# Mutational analysis of an antibody Fv against TusC

The site examined on TusC, a sulfurtransferase complex subunit from Pseudoalteromonas, posed a mixed chemical problem. Acidic loops lay beside strands and a helix bearing both polar and hydrophobic side chains. A binder had to cover this surface while compensating for the water it displaced from charged and polar groups.

Target sequence: MSENILVINHTAPFDGANIREGLDMALIFAALDQNVSWLFKGPAVLALKAGNNASHLGMKNYFKQLKTLEIYDVEQIYVCAEAMSQFDLTTDDLNIDAQLLTLDAQQALLQQQDKVVSL

Starting Fv: VH: QVQLQESGPGLVKPSETLSLTCTVSGFSVTNYEVHWVRQAPGKGLEWLGVIAGSGYSQYNTPFTSRLTISVDTSKNQFSLKLSSVTAADTAVYYCARSRRLALRHWGQGTLVTVSS VL: EIVLTQSPDFQSVTPKEKVTITCRASQSVGRYLHWYQQKPDQSPKLLIKHASELQSGIPSRFSGSGSGTDFTLTINSLEAEDAATYYCQQSYMVQSTFGQGTKLEIK

Folding the sequences together gives this model.
Amino acid sequence: MSENILVINHTAPFDGANIREGLDMALIFAALDQNVSWLFKGPAVLALKAGNNASHLGMKNYFKQLKTLEIYDVEQIYVCAEAMSQFDLTTDDLNIDAQLLTLDAQQALLQQQDKVVSL
Amino acid sequence: QVQLQESGPGLVKPSETLSLTCTVSGFSVTNYEVHWVRQAPGKGLEWLGVIAGSGYSQYNTPFTSRLTISVDTSKNQFSLKLSSVTAADTAVYYCARSRRLALRHWGQGTLVTVSS
Amino acid sequence: EIVLTQSPDFQSVTPKEKVTITCRASQSVGRYLHWYQQKPDQSPKLLIKHASELQSGIPSRFSGSGSGTDFTLTINSLEAEDAATYYCQQSYMVQSTFGQGTKLEIK
């Protein structure tokens, strides 16, 4: 029986390790047939911005690895609407397909989860 | 092959609850979202809501007090309940699966008539 | 809430001519605007996703363009089978919306 797993990234992308760990966890749980959602909050949304040079952010090849989300059918990817507004981003600015969630929608998402992994 | 089929009673009395089931095959409900969309006779498409396999759902704002969408992953079924119906709720009701945020696969639709 | 406004509501067109349908969003939806075709008594059919990505099995006479708030569906050489109602839909927000539709008829 599948569990509902929410992966949250909420830290700035200086290191990039947290974003890569989030990606690895999302893909691992998806490969185990879990019901995976992935949420970016706060400054973590900046790690998704299209046109970022991974070497400038210290985030080596993670953009290339984001394409594996399609292979594993990870479809439930969300960004915090307040964070996107704070940094003047729309989802078209991002390297992946993601949808905006308001804070209320994020609370509703959390209530459906069996496990939450925060990075 | 991905398939979705809507089912339920074709006639519902005013003030009662409209109840529909969407039975799916060809994909695991755990990884995908199903949308409900309706179309009154001669009118356009109206988005009602979405639900993920987790049970996470979002509704079109005017329907939040009357609409419940649910999922039973063990049966590969999604359900819609709309309470306190009126003639304005007469429509063809569709379920559809999104992929990469677009509605790629649609059911055939089922007409529900609200009449005394 | 994001409102999608299509133009025109209705158009009668001659076969082989070019048809253009527009969809305007009340706020930016980036590229997350999709086009559907619905023939009478049928379910909607996805034509174009992400503003311009033509779906498998859809004739190449269909194309889409635009981003942000202004989007266009073009049929370069109309065929009789293209008589249908066309809808745009945004998925930028989880709470999605459809345009009101554009009905094309053959003269």

Residues were numbered sequentially along each chain. Those labelled heavy or light belong to the antibody, and all others to TusC. Each mutant was compared with its parent, the best design at that point. All structures were computed, and effects came from comparing the modelled interfaces rather than from measurement.

## 1. Light p.Gly30Ser

Light p.Gly30Ser produced a large predicted loss. Light Gly30 had only grazed Asp92, and the mutant could not be placed reliably. That contact explained little, although the loop may have needed glycine's small size or flexibility.

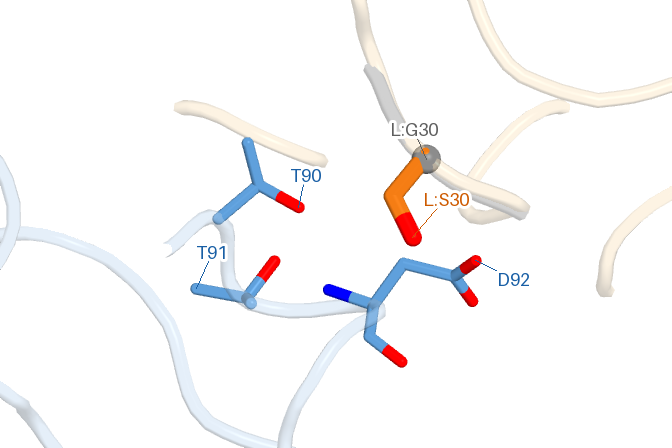
Light p.Gly30Ser overlaid on the parent's pose near Thr90, Thr91 and Asp92, with the old residue gray, the new orange and the target blue. The close-ups each come from a single predicted structure, whose polar contacts are dashed; a bond that most other predictions lack is treated as absent in the text.

## 2. Heavy p.Ser54Gln and light p.Ser91Gln

Combining heavy p.Ser54Gln with light p.Ser91Gln gave a mutant that scored far below the parent. The backbones of heavy Ser54 and light Ser91 had hydrogen-bonded to Asn4 and Gln99, respectively. No dependable binding mode emerged afterwards; either longer side chain might have crowded the interface.

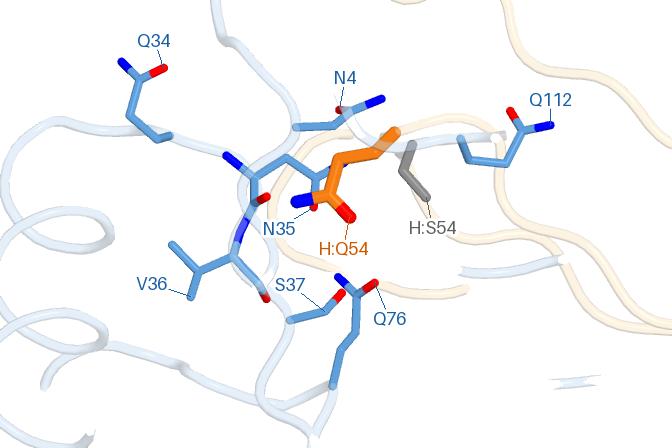
Heavy p.Ser54Gln overlaid on the parent's pose near Asn4, Asn35 and Gln76.

## 3. Heavy p.Tyr56Phe and light p.Met93Tyr

Together, heavy p.Tyr56Phe and light p.Met93Tyr gave a large predicted gain, and both were carried forward. Heavy Phe56 kept the tyrosine's contacts with Ala108 and Leu109 but exchanged Gln112 for Tyr78 and Leu101. Light Tyr93 rested against Leu100, whereas methionine had merely brushed Gln99. Light Tyr92 and light Val94 also gained main-chain hydrogen bonds with Leu100, and heavy Gln58 met Ala105. Better hydrophobic packing and backbone pairing probably contributed, but neither mutation could be credited alone.

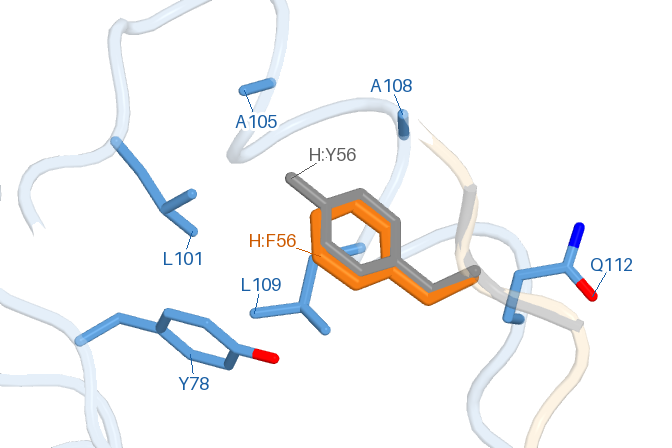
Heavy p.Tyr56Phe among Tyr78, Leu101, Ala108 and Leu109.

## 4. Heavy p.Tyr32Arg

The heavy p.Tyr32Arg mutant ranked higher and became the parent. Tyrosine had hydrogen-bonded to Asp73 and lain against it and Glu75. Arginine formed a salt bridge with Asp73, suggesting that positive charge suited this acidic loop. Neighbouring heavy Asn31 gained hydrogen bonds to Gln34 and Asn35.

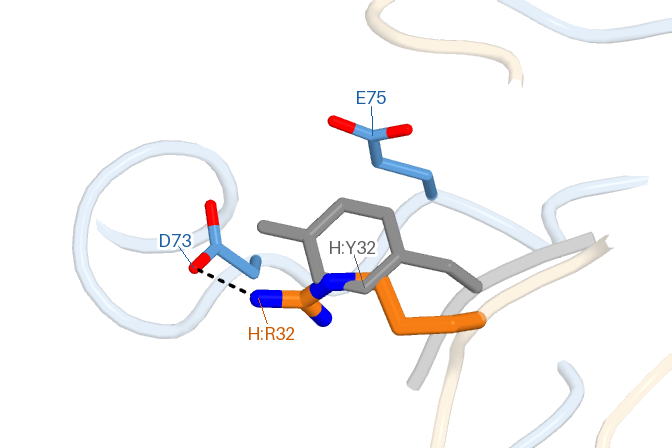
Heavy p.Tyr32Arg beside Asp73 and Glu75.

## 5. Heavy p.Ser98Arg

Heavy p.Ser98Arg was computed to be favorable and was retained. Serine had scarcely reached Glu75, whereas arginine paired with its carboxylate and hydrogen-bonded to its backbone and to Gln99. A long, basic side chain apparently spanned a gap that serine could not. Meanwhile, light His50 replaced light Tyr32 as a hydrogen-bond partner of Asp97.

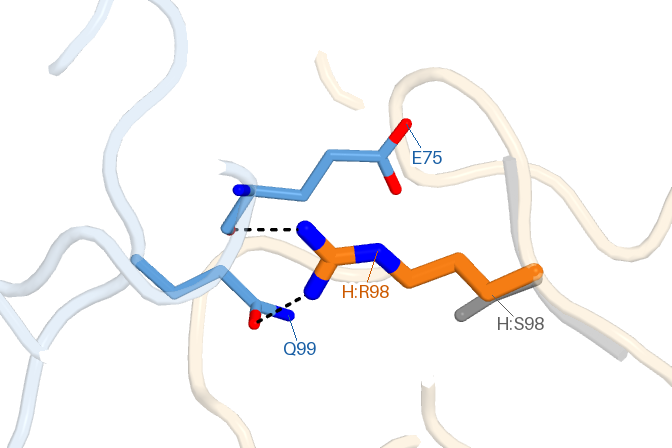
Heavy p.Ser98Arg with Glu75 and Gln99.

## 6. Light p.Tyr32Leu

With light p.Tyr32Leu, the Fv was far less likely to bind, by the model. The tyrosine had contacted Thr91 and Ala98 and hydrogen-bonded to the Ala98 backbone. Leucine's side chain could not supply that bond, a plausible cause, although the mutant's placement was too uncertain to confirm it.

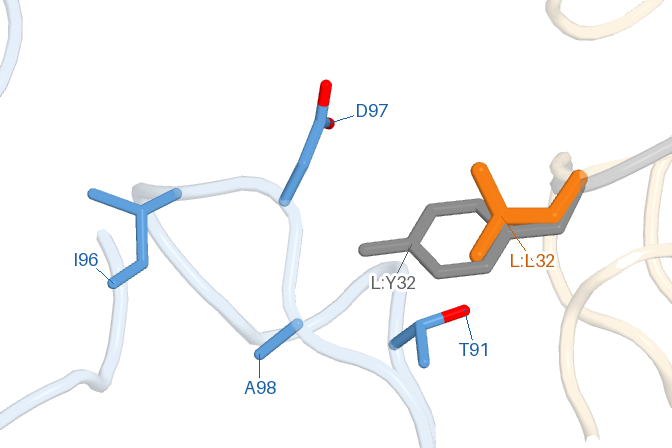
Light p.Tyr32Leu overlaid on the parent's pose near Thr91, Asp97 and Ala98.

## 7. Heavy p.Phe56Val

Heavy p.Phe56Val ranked far lower than the parent. Phenylalanine had covered Tyr78, Ala108 and Leu109, but valine met only Gln112, and heavy Thr30 lost its contacts with Asp33 and Asn35. Though hydrophobic, valine was probably too short to cover the patch.

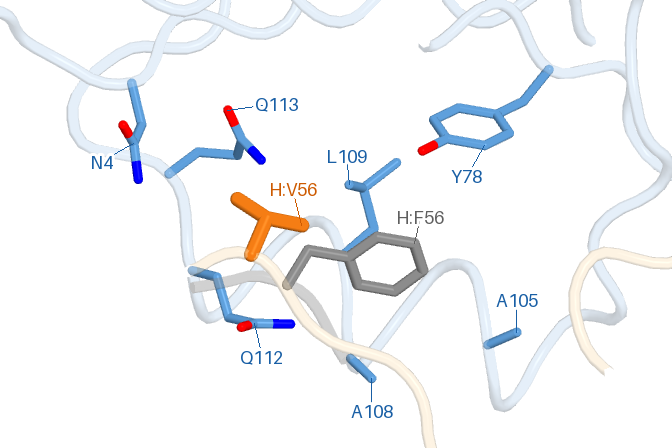
Heavy p.Phe56Val near Tyr78, Ala108, Leu109 and Gln112.

## 8. Heavy p.Asn31Tyr and heavy p.Arg99Pro

The pairing of heavy p.Asn31Tyr and heavy p.Arg99Pro was computed to be unfavorable. Heavy Tyr31 traded the asparagine's hydrogen bonds with Gln34, Asn35 and Val36 for bonds with Ser2 and Asp33. Proline removed the arginine's salt bridge to Glu75, although heavy Arg97 formed one instead. Either mutation could have been responsible.

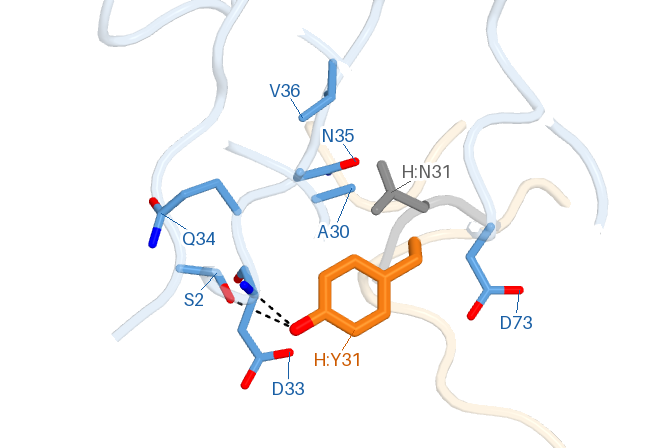
Heavy p.Asn31Tyr near Ser2, Asp33, Gln34, Asn35 and Val36.

## 9. Heavy p.Gly53Asn

Heavy p.Gly53Asn scored about level with the parent and was not adopted. Both residues lay at the limit of contact with Asn35. The added amide found no firm partner, and nearby contacts rearranged without evident benefit.

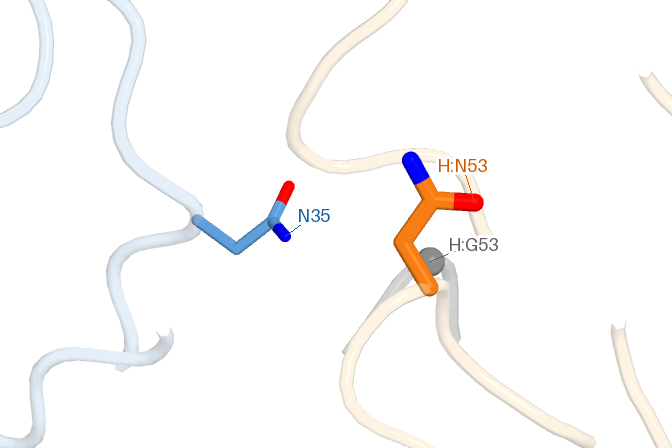
Heavy p.Gly53Asn beside Asn35.

## 10. Heavy p.Val29Thr and heavy p.Arg32Lys

Introducing heavy p.Val29Thr with heavy p.Arg32Lys left the ranking essentially unchanged, so the parent stood. Heavy position 29 remained marginal to Asn35, while heavy Arg100 lost its salt bridge to Glu70. Lysine preserved the bridge to Asp73, suggesting that either cation could serve there.

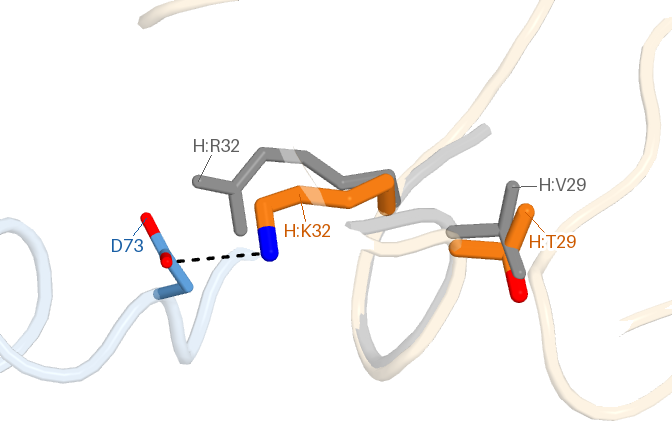
Heavy p.Arg32Lys and heavy p.Val29Thr with Asp73.

## 11. Heavy p.Glu33Thr

Heavy p.Glu33Thr was computed to be roughly neutral and was not retained. Threonine settled against Gln76, which glutamate had only skimmed in the parent. This added packing appeared to matter little.

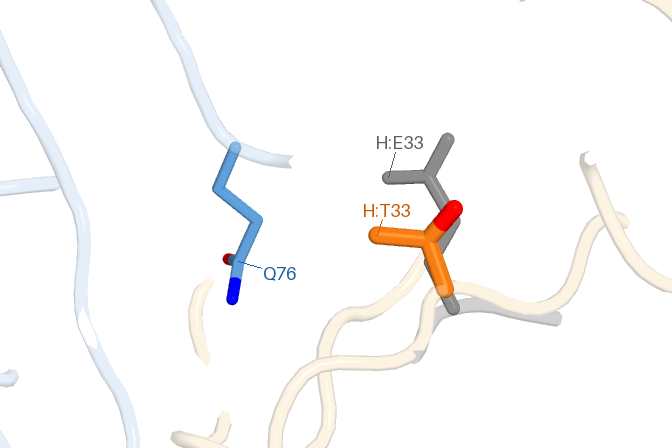
Heavy p.Glu33Thr beside Gln76.

## 12. Light p.Val29Gln

Light p.Val29Gln brought no clear predicted gain or loss, and the parent was kept. Neither residue made more than glancing contact with Thr91. A new hydrogen bond from light Ser67 to Asp92 may have offset the packing that light Tyr93 lost with Ala81 and Thr102.

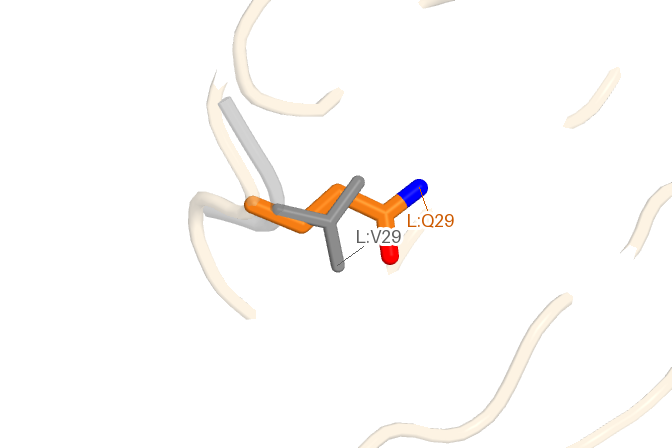
Light p.Val29Gln, with no target residue close enough to be drawn.

## 13. Light p.Tyr32Asn

The light p.Tyr32Asn mutant ranked alongside the parent without replacing it. Asparagine gave up the ring's packing but kept the hydrogen bond to the Ala98 backbone and added one to Thr91. Set against the leucine mutant, this suggested that hydrogen bonding mattered more here than hydrophobic bulk.

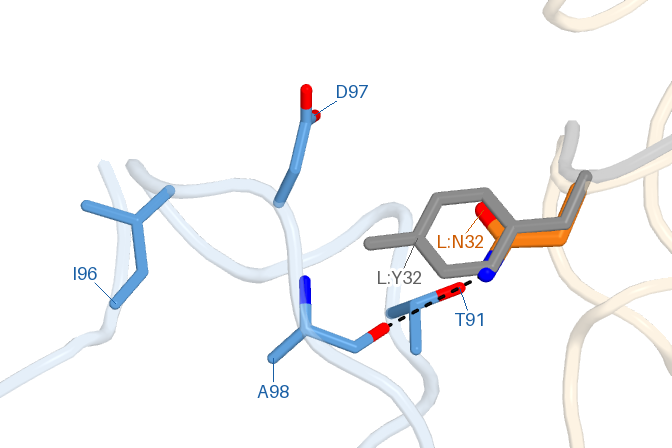
Light p.Tyr32Asn near Thr91, Asp97 and Ala98.

## 14. Heavy p.Gln58Asp

Heavy p.Gln58Asp led to a predicted loss. Glutamine had leaned on Ala105, whereas aspartate held no consistent contact, and light Val94 lost its backbone bond to Leu100. A shorter, charged group was probably ill suited to this nonpolar spot.

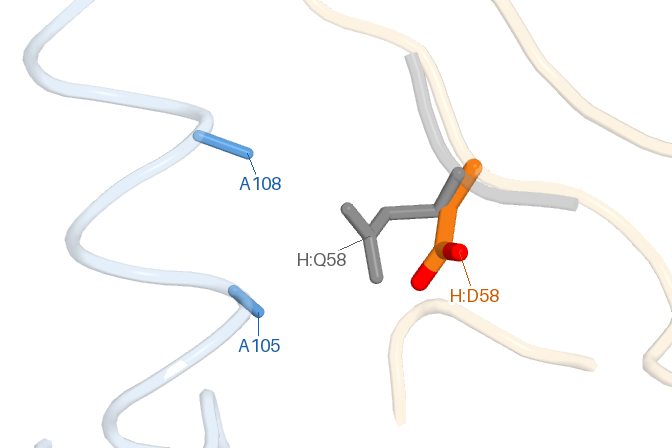
Heavy p.Gln58Asp near Ala105 and Ala108.

## 15. Heavy p.Phe56Met and light p.Tyr93Leu

The mutant carrying heavy p.Phe56Met and light p.Tyr93Leu scored far below the parent. Heavy Met56 retained Tyr78 and Leu109 and bonded to Gln112 through its backbone, but lost Ala108. Light Leu93 only grazed Gln99 and Leu100, where tyrosine had covered Ala81, Leu100 and Thr102. Broad aromatic faces seemed to fit better, although the two effects were not separated.

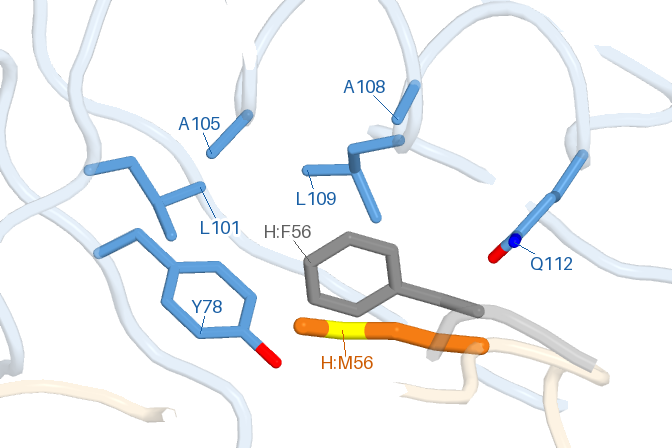
Heavy p.Phe56Met among Tyr78, Ala108, Leu109 and Gln112.

## 16. Heavy p.Arg98Lys

After heavy p.Arg98Lys, the Fv was about as likely to bind, by the model, and arginine was kept. Lysine maintained the hydrogen bond to Gln99 but not the interactions with Glu75, implying that these were dispensable at this position.

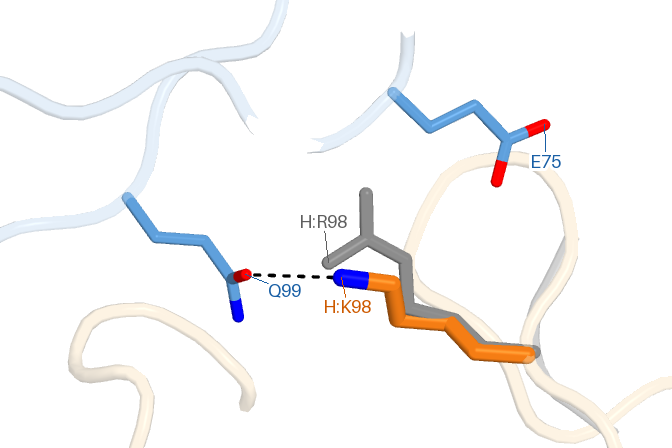
Heavy p.Arg98Lys with Glu75 and Gln99.

## The final design and the preferences of the site

The best design was mutant 5, which carried heavy p.Tyr32Arg, heavy p.Tyr56Phe, heavy p.Ser98Arg and light p.Met93Tyr. It ranked far higher than the starting Fv, and its interface was predicted with confidence.

Final Fv: VH: QVQLQESGPGLVKPSETLSLTCTVSGFSVTNREVHWVRQAPGKGLEWLGVIAGSGFSQYNTPFTSRLTISVDTSKNQFSLKLSSVTAADTAVYYCARRRRLALRHWGQGTLVTVSS VL: EIVLTQSPDFQSVTPKEKVTITCRASQSVGRYLHWYQQKPDQSPKLLIKHASELQSGIPSRFSGSGSGTDFTLTINSLEAEDAATYYCQQSYYVQSTFGQGTKLEIK

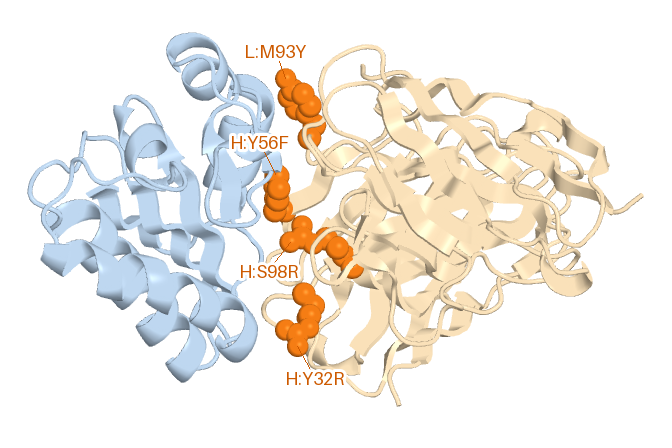
The final complex, with TusC pale blue, the Fv pale orange and side chains that differ from the start as orange spheres.

The predictions favored long, basic side chains facing the acidic loops. Arginine or lysine served at heavy 32, opposite Asp73, and at heavy 98, within reach of Gln99. Heavy Arg99 and heavy Arg100 supplied further salt bridges to Glu75 and to Glu70 and Asp97, respectively.

On the hydrophobic surface, they favored aromatic rings: phenylalanine at heavy 56 against Tyr78, Ala108 and Leu109, and tyrosine at light 93 against Leu100, although the latter was never varied alone. Around these lay backbone pairing of light Tyr92 and light Val94 with Leu100, and hydrogen bonds from heavy Asn31 to the Gln34–Val36 segment. Light 32 appeared to need a donor for the Ala98 backbone, either tyrosine or asparagine.

The predictions disfavored serine at light 30, leucine at light 32, valine at heavy 56 and aspartate at heavy 58. They also argued against jointly enlarging heavy Ser54 and light Ser91 to glutamine, or pairing heavy Tyr31 with heavy Pro99.